Biochemist: The target is cystatin-B from Cynoglossus semilaevis, with this sequence: MLCGGVNPEMPADKNIQEICDKMKSYVENHAGKKYSVFKAKTYRTQPVAGTNYFVKVHVGGEEYVHLQIFEPLTCNGGEITLSKVELTKTQLFNLYG

The starting nanobody, numbered sequentially along its chain, is: QVQLQESGGGLVQPGGSLRLSCAASGDFRSIPVSGWYRQSPGKQRELVATILQDGSESHVYSVKGRFTISRENAKNAWYLQMNSLKPEDTGVYYCHAFLLSGSDSWGQGTQVTVSS

Predicted starting complex, target first:
């Protein structure tokens, strides 16, 4: 099984937005606030034992969050999970993550 | 249902340190987001820190560089290391779990008092 490089950045599509929507409540809980705007703009994928998604999400005004989401292979039976969140105005607080 | 139990609170002098612990028990598969909140007298409960299942953490603005959250998934536990404590850190600290179901679970709270 190869941990390949990250694929080129692409515009978000309906599938990526659906994945982000599944993570929205976890992102909001982690950030400590609710988002009325949660629009995926671009993403990258990385093949692993499943897929890592790296998604840039617009959350209103000039504010963006970056998400890392892991989708396991269906045959492995795992749940899609939110691995990392990078908050825009709080980038200094993510130095350890 | 999930039960959360805090420990490690107490009285400490300014500049001191405390380590809070939270242990989760009960019927759950995993806890996607674990965290700590606090409530000072007369104020709203505020987020202190959160940590994702893979160990990625986010910190609140008010505790910059002084507090560190950590997590032991095998023990269903997470911790808040509080260093360089100040009187304004005084309050009741609650552990928090955001479950796969989308429900919140809260501990009963542990008092932290920073006073000379």
């Amino acid at each position: 099984m190869l941990c390949g490089g990250v694929n080129p950045e692409m515009p978000a599509d309906k599938n990526i937005q659906e994945i982000c929507d599944k993570m929205k409540s976890y992102v909001e809980n982690h950030a400590g606030k609710k988002y009325s705007v949660f629009k995926a703009k671009t993403y990258r994928t990385q093949p692993v034992a499943g897929t890592n998604y790296f998604v840039k999400v617009h959350v209103g005004g000039e504010e963006y969050v970056h998400l890392q989401i892991f989708e396991p292979l269906t045959c492995n039976g795992g749940e899609i999970t939110l691995s990392k969140v990078e908050l825009t105005k709080t980038q200094l607080f993510n130095l350890y993550g | 249902q999930v039960q959360l139990q805090e420990s490690g609170g107490g009285l400490v002098q300014p500049g001191g340190s405390l380590r809070l612990s939270c242990a989760a028990s009960g019927d759950f598969r995993s806890i996607p987001v674990s965290g700590w909140y606090r409530q000072s007298p007369g104020k709203q409960r505020e987020l202190v820190a959160t940590i994702l299942q893979d160990g990625s953490e986010s910190h609140v603005y008010s505790v910059k560089g002084r507090f560190t959250i950590s997590r032991e998934n095998a023990k269903n536990a997470w911790y808040l290391q509080m260093n360089s404590l100040k009187p304004e850190d005084t309050g009741v600290y609650y552990c928090h779990a955001f479950l796969l179901s989308g429900s919140d679970s809260w501990g009963q709270g542990t008092q932290v008092t920073v006073s000379s």

Structural biologist: Every structure here is modelled, and every verdict on binding comes from a computed score for the interface rather than from a measurement.

Biochemist: The first round combines T50I and D54E in the nanobody's CDR2. What do the original residues touch?

Structural biologist: The starting design has no reliable placement on the target, so I can't assign contacts to Thr50 or Asp54. The pair is predicted to impair binding. The variant's placement is just as uncertain, and the two effects can't be separated.

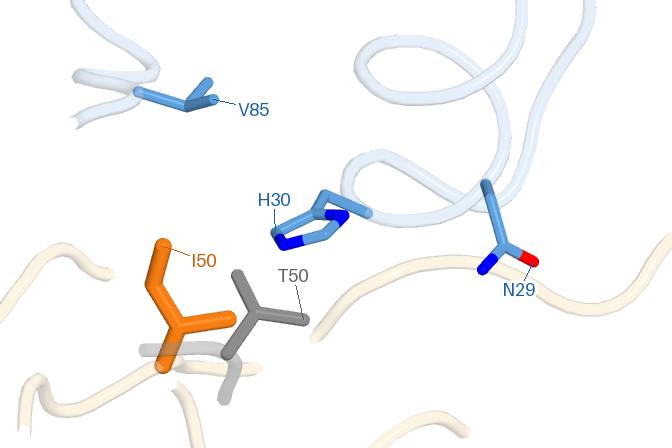
T50I near target Asn29, His30 and Val85, with the old side chain gray, the new one orange and target residues blue. The close-ups each come from a single predicted structure, whose polar contacts are dashed; the description keeps to bonds found in a majority of the models.

Biochemist: What about L52W with H59A, also in CDR2?

Structural biologist: Leu52 and His59 have no known partners either. This variant is inferior by the score. It adds bulk at one position and removes it at another, but without a trustworthy pose I can't say which matters.

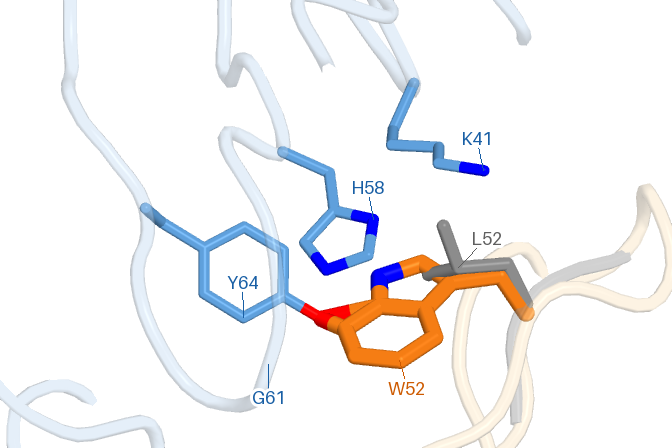
L52W with target Lys41, His58, Gly61 and Tyr64, the old binder laid onto the new pose.

Biochemist: Suppose T50Y is the only replacement.

Structural biologist: Starting from the same unplaced Thr50, we get a poorer predicted binder. It still has no dependable pose. The aromatic ring may be too large here, but no contacts support that guess.

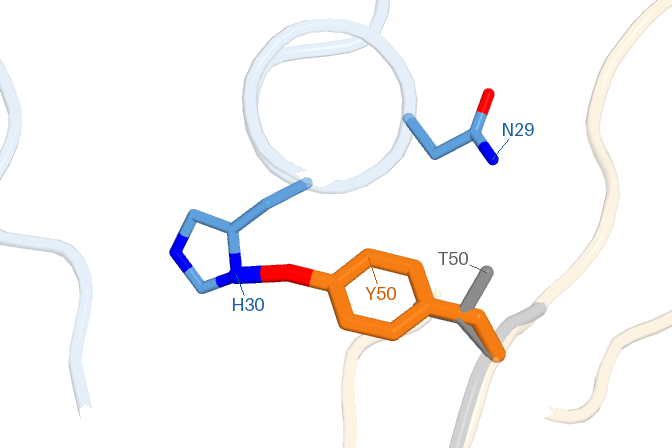
T50Y with target Asn29 and His30, the old binder laid onto the new pose.

Biochemist: And tyrosine at the other position, L52Y?

Structural biologist: Leu52 still has no assignable contacts, and replacing it is predicted to impair binding. The model remains unsure where the nanobody sits. Neither aromatic residue tried here has helped, so the starting design stays the parent.

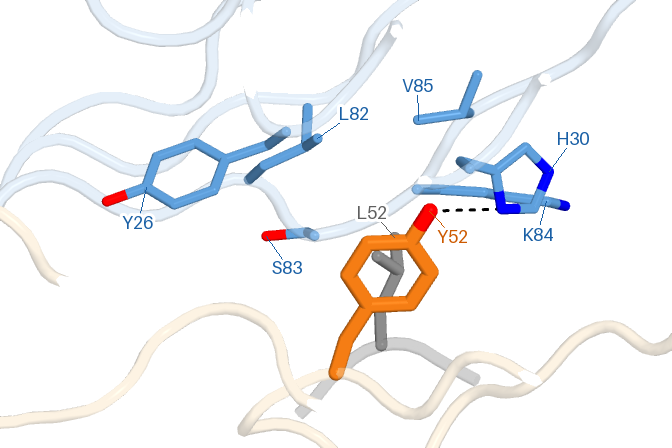
L52Y among target Tyr26, His30 and Leu82 through Val85.

Biochemist: Next, D54G removes an acidic side chain from CDR2.

Structural biologist: Asp54 has no defined partner in the parent. The replacement is predicted to improve binding greatly, and this becomes the new parent. A credible pose now appears, with Gly54 grazing Leu82 and Ser83 on a target strand, while other binder residues meet the helix bearing Tyr26, Asn29 and His30. Glycine probably lets the loop turn close to the strand, where aspartate's bulk or charge would interfere.

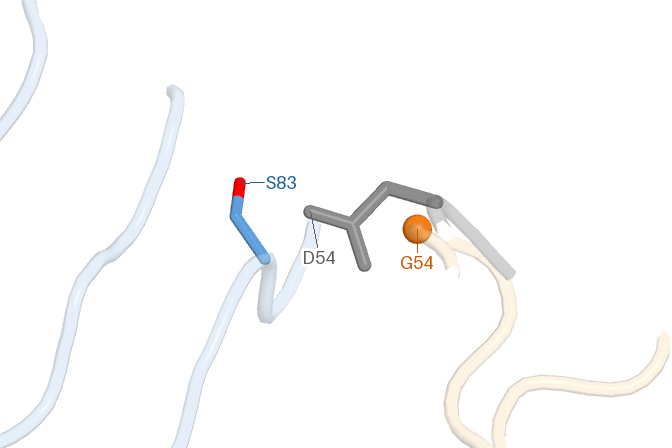
D54G beside target Ser83.

Biochemist: How does that parent respond to V33L with T50L?

Structural biologist: Val33 in CDR1 rests against target Tyr26, Asn29 and His30. Thr50 lies against His30 and hydrogen bonds to both its side chain and its backbone. The double replacement is far inferior by the score, and the pose becomes unreliable. Leucine can't supply threonine's hydroxyl, and both new side chains may crowd the helix, though this round can't divide the blame.

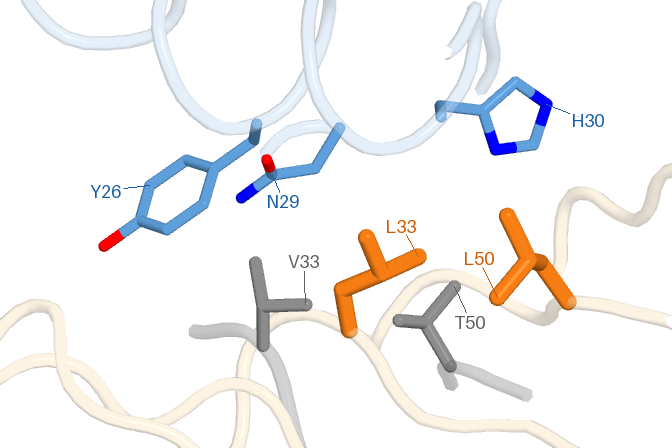
V33L and T50L facing target Tyr26, Asn29 and His30.

Biochemist: Moving to CDR3, what does G102L do?

Structural biologist: Gly102 has no consistent contact with the target. With leucine there, the design is a poorer predicted binder. Leu102 finds no lasting partner either, although binder Leu100 gains contact with target Tyr26. The contacts don't explain the decline.

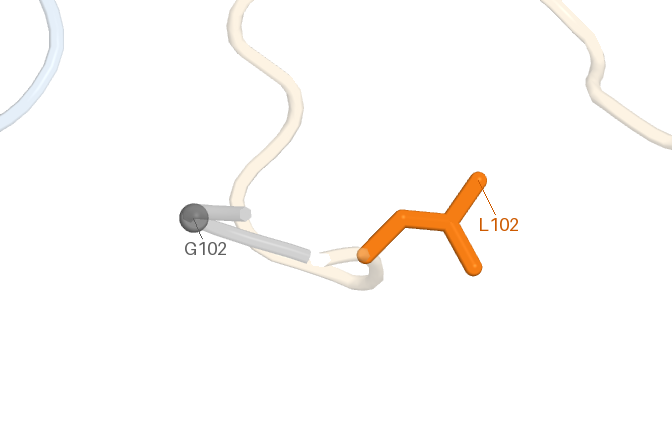
G102L, the old binder laid onto the new pose, with no target residue near enough to draw.

Biochemist: In the same loop, take F98G together with L99S.

Structural biologist: Phe98 lies across target Ser25, Tyr26 and Asn29, while Leu99 only brushes Tyr26. Together the replacements are predicted to impair binding severely. The nanobody no longer has a clear placement. Removing two hydrophobic side chains may both uncover the helix and loosen CDR3, but neither replacement can be singled out.

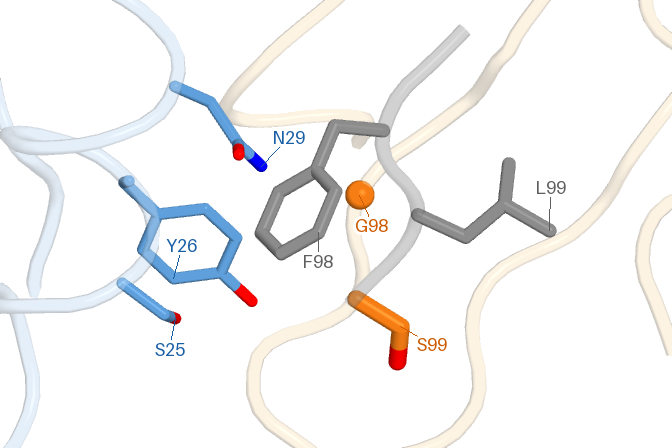
F98G and L99S near target Ser25, Tyr26 and Asn29.

Biochemist: What if Phe98 stays and the replacement is just L99I?

Structural biologist: Leu99 has only that light touch on Tyr26, yet the variant is inferior by the score. Ile99 makes no consistent contact, binder Val33 loses target Asn29, and the backbone of binder Leu100 loses its hydrogen bond to Tyr26. Isoleucine branches closer to the backbone, so it may reshape the loop and displace its neighbors.

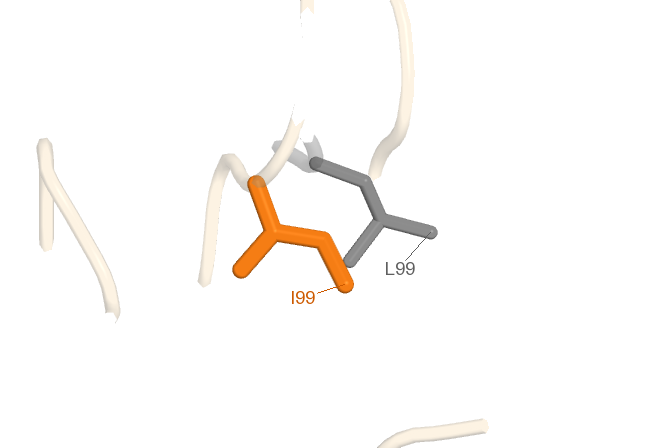
L99I, with no target residue near enough to draw.

Biochemist: Now P32A in CDR1 comes with S103R in CDR3.

Structural biologist: Pro32 sits against target Tyr26, and Ser103 has no regular partner. The combination is a better predicted binder, so both replacements enter the parent. Ala32 keeps the Tyr26 contact, while Arg103 makes no lasting one. In CDR2, Gly54 gains a backbone-to-backbone hydrogen bond with target Ser83, and Ser58 gains a bond to the His30 backbone. Meanwhile, binder Arg29 loses its salt bridge with target Glu79, and binder Ser56 no longer leans on Lys84. The nanobody seems to settle a little differently, but I can't credit either replacement alone.

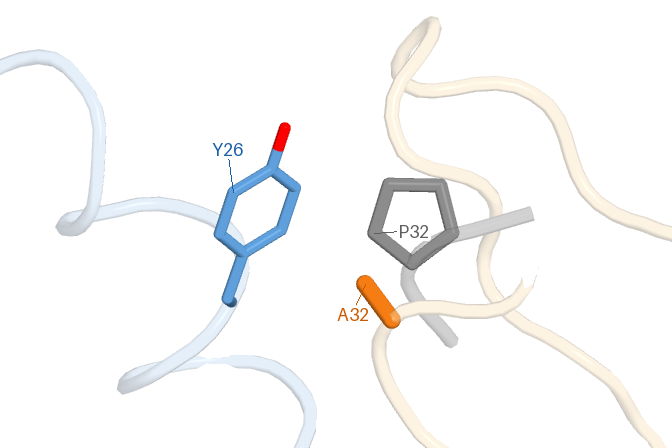
P32A against target Tyr26.

Biochemist: G102L comes up again on this new parent. What happens?

Structural biologist: Gly102 still has no stable contact, and this time predicted binding is essentially unchanged. Leu102 reaches target Tyr26, but the backbone bond between binder Gly54 and target Ser83 disappears. The gain and loss may cancel, and the parent keeps its glycine.

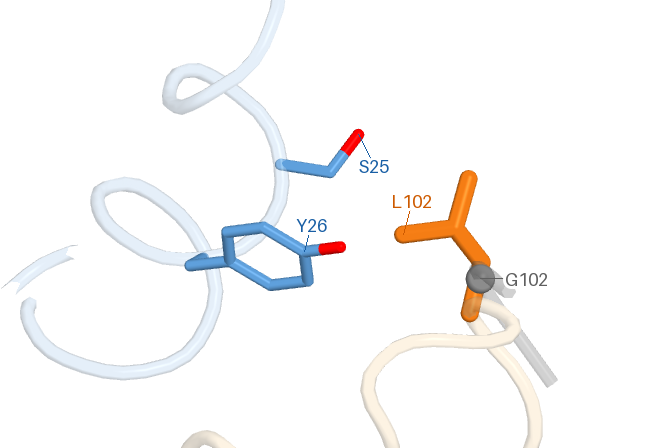
G102L near target Ser25 and Tyr26.

Biochemist: Back in CDR2, how does S56G fare?

Structural biologist: Ser56 hydrogen bonds to the backbone of target Val85. Its replacement is predicted to impair binding. Gly56 has no persistent contact, Gly54 loses its bond to Ser83, and binder Ser58 no longer rests on His30. The serine hydroxyl probably pins the loop to the strand and helps position the residues on either side.

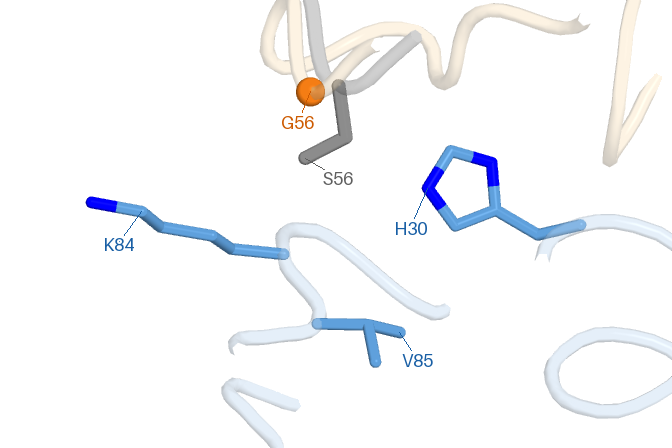
S56G with target His30, Lys84 and Val85.

Biochemist: And the opposite exchange, G54S?

Structural biologist: Gly54 makes that main-chain hydrogen bond with target Ser83. Serine here gives a poorer predicted binder. It touches Ser83 and bonds to its backbone, and binder Ser56 regains contact with Lys84, but binder Leu52 loses Val85. Even a small side chain may shift the loop enough to cost a hydrophobic contact, which fits glycine also outperforming aspartate.

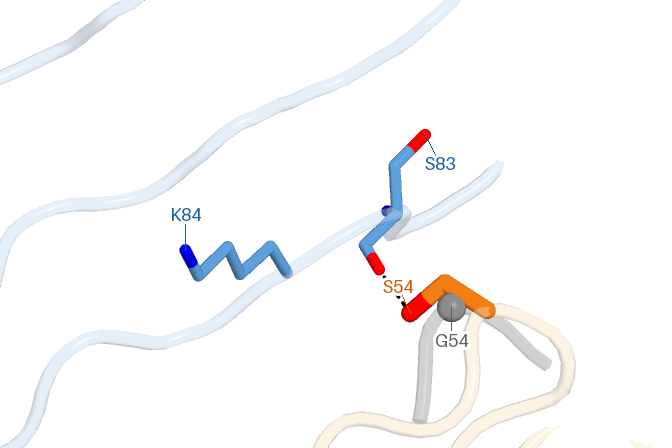
G54S beside target Ser83 and Lys84.

Biochemist: What about S58N in CDR2 with F98T in CDR3?

Structural biologist: Ser58 touches target His30 and bonds to its backbone, while Phe98 covers Ser25, Tyr26 and Asn29. By the score, the variant is about level with the parent, which stays. Asn58 bonds to the backbones of target His30 and Ala31 and touches His30 and Leu87. Thr98 keeps Tyr26 and hydrogen bonds to Asn29. New polar contacts may offset the lost ring. Position 98 apparently need not be aromatic, at least alongside Asn58.

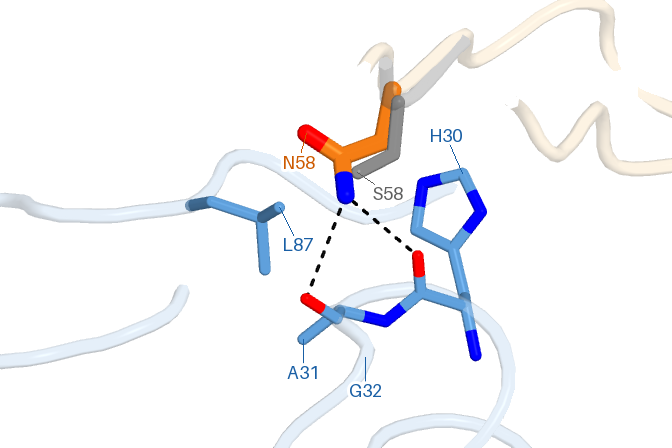
S58N with target His30, Ala31, Gly32 and Leu87.

Biochemist: Then there is T50L by itself, with Val33 left in place.

Structural biologist: Thr50 nestles against target His30, bonding to its side chain and backbone. This single replacement is predicted to impair binding sharply. No convincing pose remains, so Leu50 can do that damage without Leu33. The site probably needs a compact hydroxyl-bearing residue, which also fits the earlier results for tyrosine and, less cleanly, isoleucine.

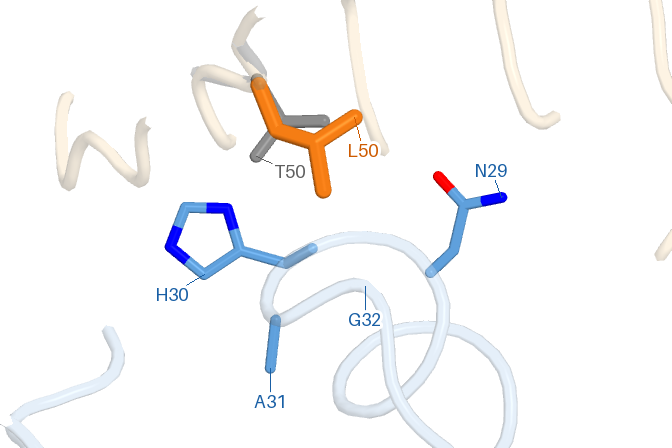
T50L with target Asn29 through Gly32, the variant laid onto the earlier design's pose.

Biochemist: How does S58A do when paired with L100R?

Structural biologist: Ser58 has its contact and hydrogen bond with target His30. Leu100 lies against target Tyr26 and Glu79, and its backbone bonds to Tyr26. The pair is inferior by the score. Ala58 still touches His30 but can't make the bond. Arg100 keeps leucine's contacts and adds a salt bridge to Glu79, and binder Ser56 picks up Lys84. An exposed salt bridge may be worth little, but the contacts don't reveal which replacement is responsible.

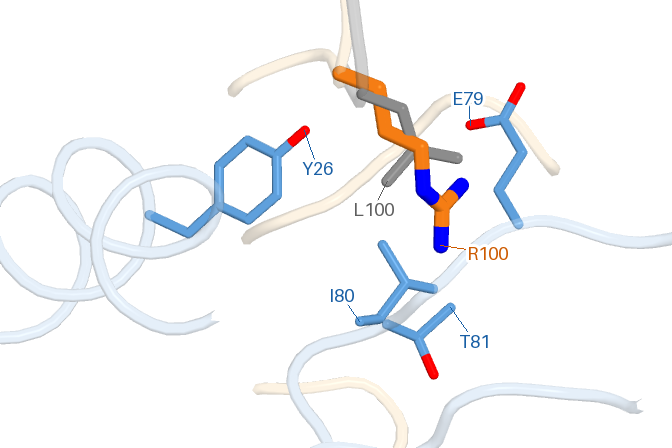
L100R with target Tyr26, Glu79, Ile80 and Thr81.

Biochemist: What does E57A do in CDR2?

Structural biologist: Glu57 only skims target His30. Alanine is predicted to improve binding, and the replacement is kept. Ala57 has the same faint contact, while binder Ser58 loses its bond to the His30 backbone, so that bond appears dispensable. The contacts don't account for the gain. Perhaps it helps to shed a charge that has no partner near the interface.

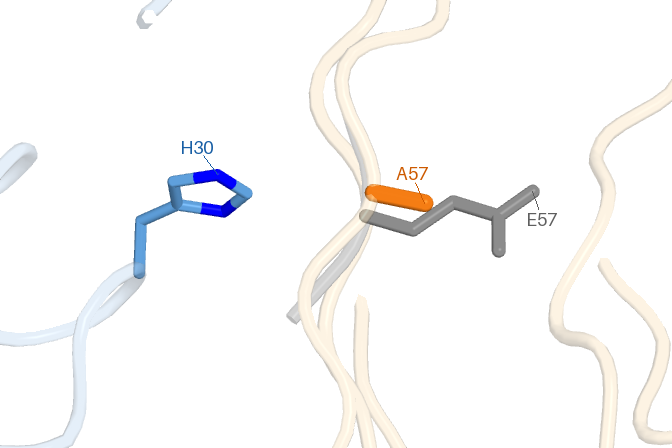
E57A beside target His30.

Biochemist: Which design comes out best overall?

Structural biologist: The one carrying P32A, D54G, E57A and S103R. It is a far better predicted binder than the start, although confidence in its modelled interface is only moderate. Its sequence is: QVQLQESGGGLVQPGGSLRLSCAASGDFRSIAVSGWYRQSPGKQRELVATILQGGSASHVYSVKGRFTISRENAKNAWYLQMNSLKPEDTGVYYCHAFLLSGRDSWGQGTQVTVSS

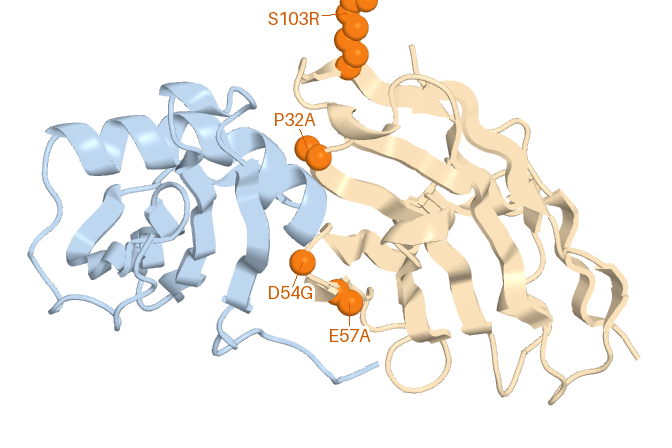
The whole final complex, target pale blue and binder pale orange, with side chains that differ from the start as orange spheres.

Biochemist: So what does this target want from a binder?

Structural biologist: The predictions favor a binder that holds the helix around Tyr26 and His30 together with the strand from Leu82 to Val85. On the helix, binder Ala32, Val33, Phe98 and Leu100 provide a nonpolar surface around Tyr26, and the Leu100 backbone adds a hydrogen bond. His30 is best met by the small, hydrogen-bonding Thr50, with Ser58 alongside.

Binder Leu52 spans the two elements, touching His30, Leu82, Lys84 and Val85. Along the strand, the predictions favor glycine at 54, whose backbone bonds to Ser83, and serine at 56, whose hydroxyl reaches the Val85 backbone. They also prefer alanine to glutamate at 57, and leucine to isoleucine at 99, probably for loop shape. Positions 58 and 98 tolerate a joint change to asparagine and threonine.

They argue against larger residues at 50, aromatics at 52, a side chain at 54, glycine at 56, and stripping 98 and 99 together. Extra contacts are no guarantee either, since neither a salt bridge to target Glu79 nor another leucine against Tyr26 comes with better predicted binding.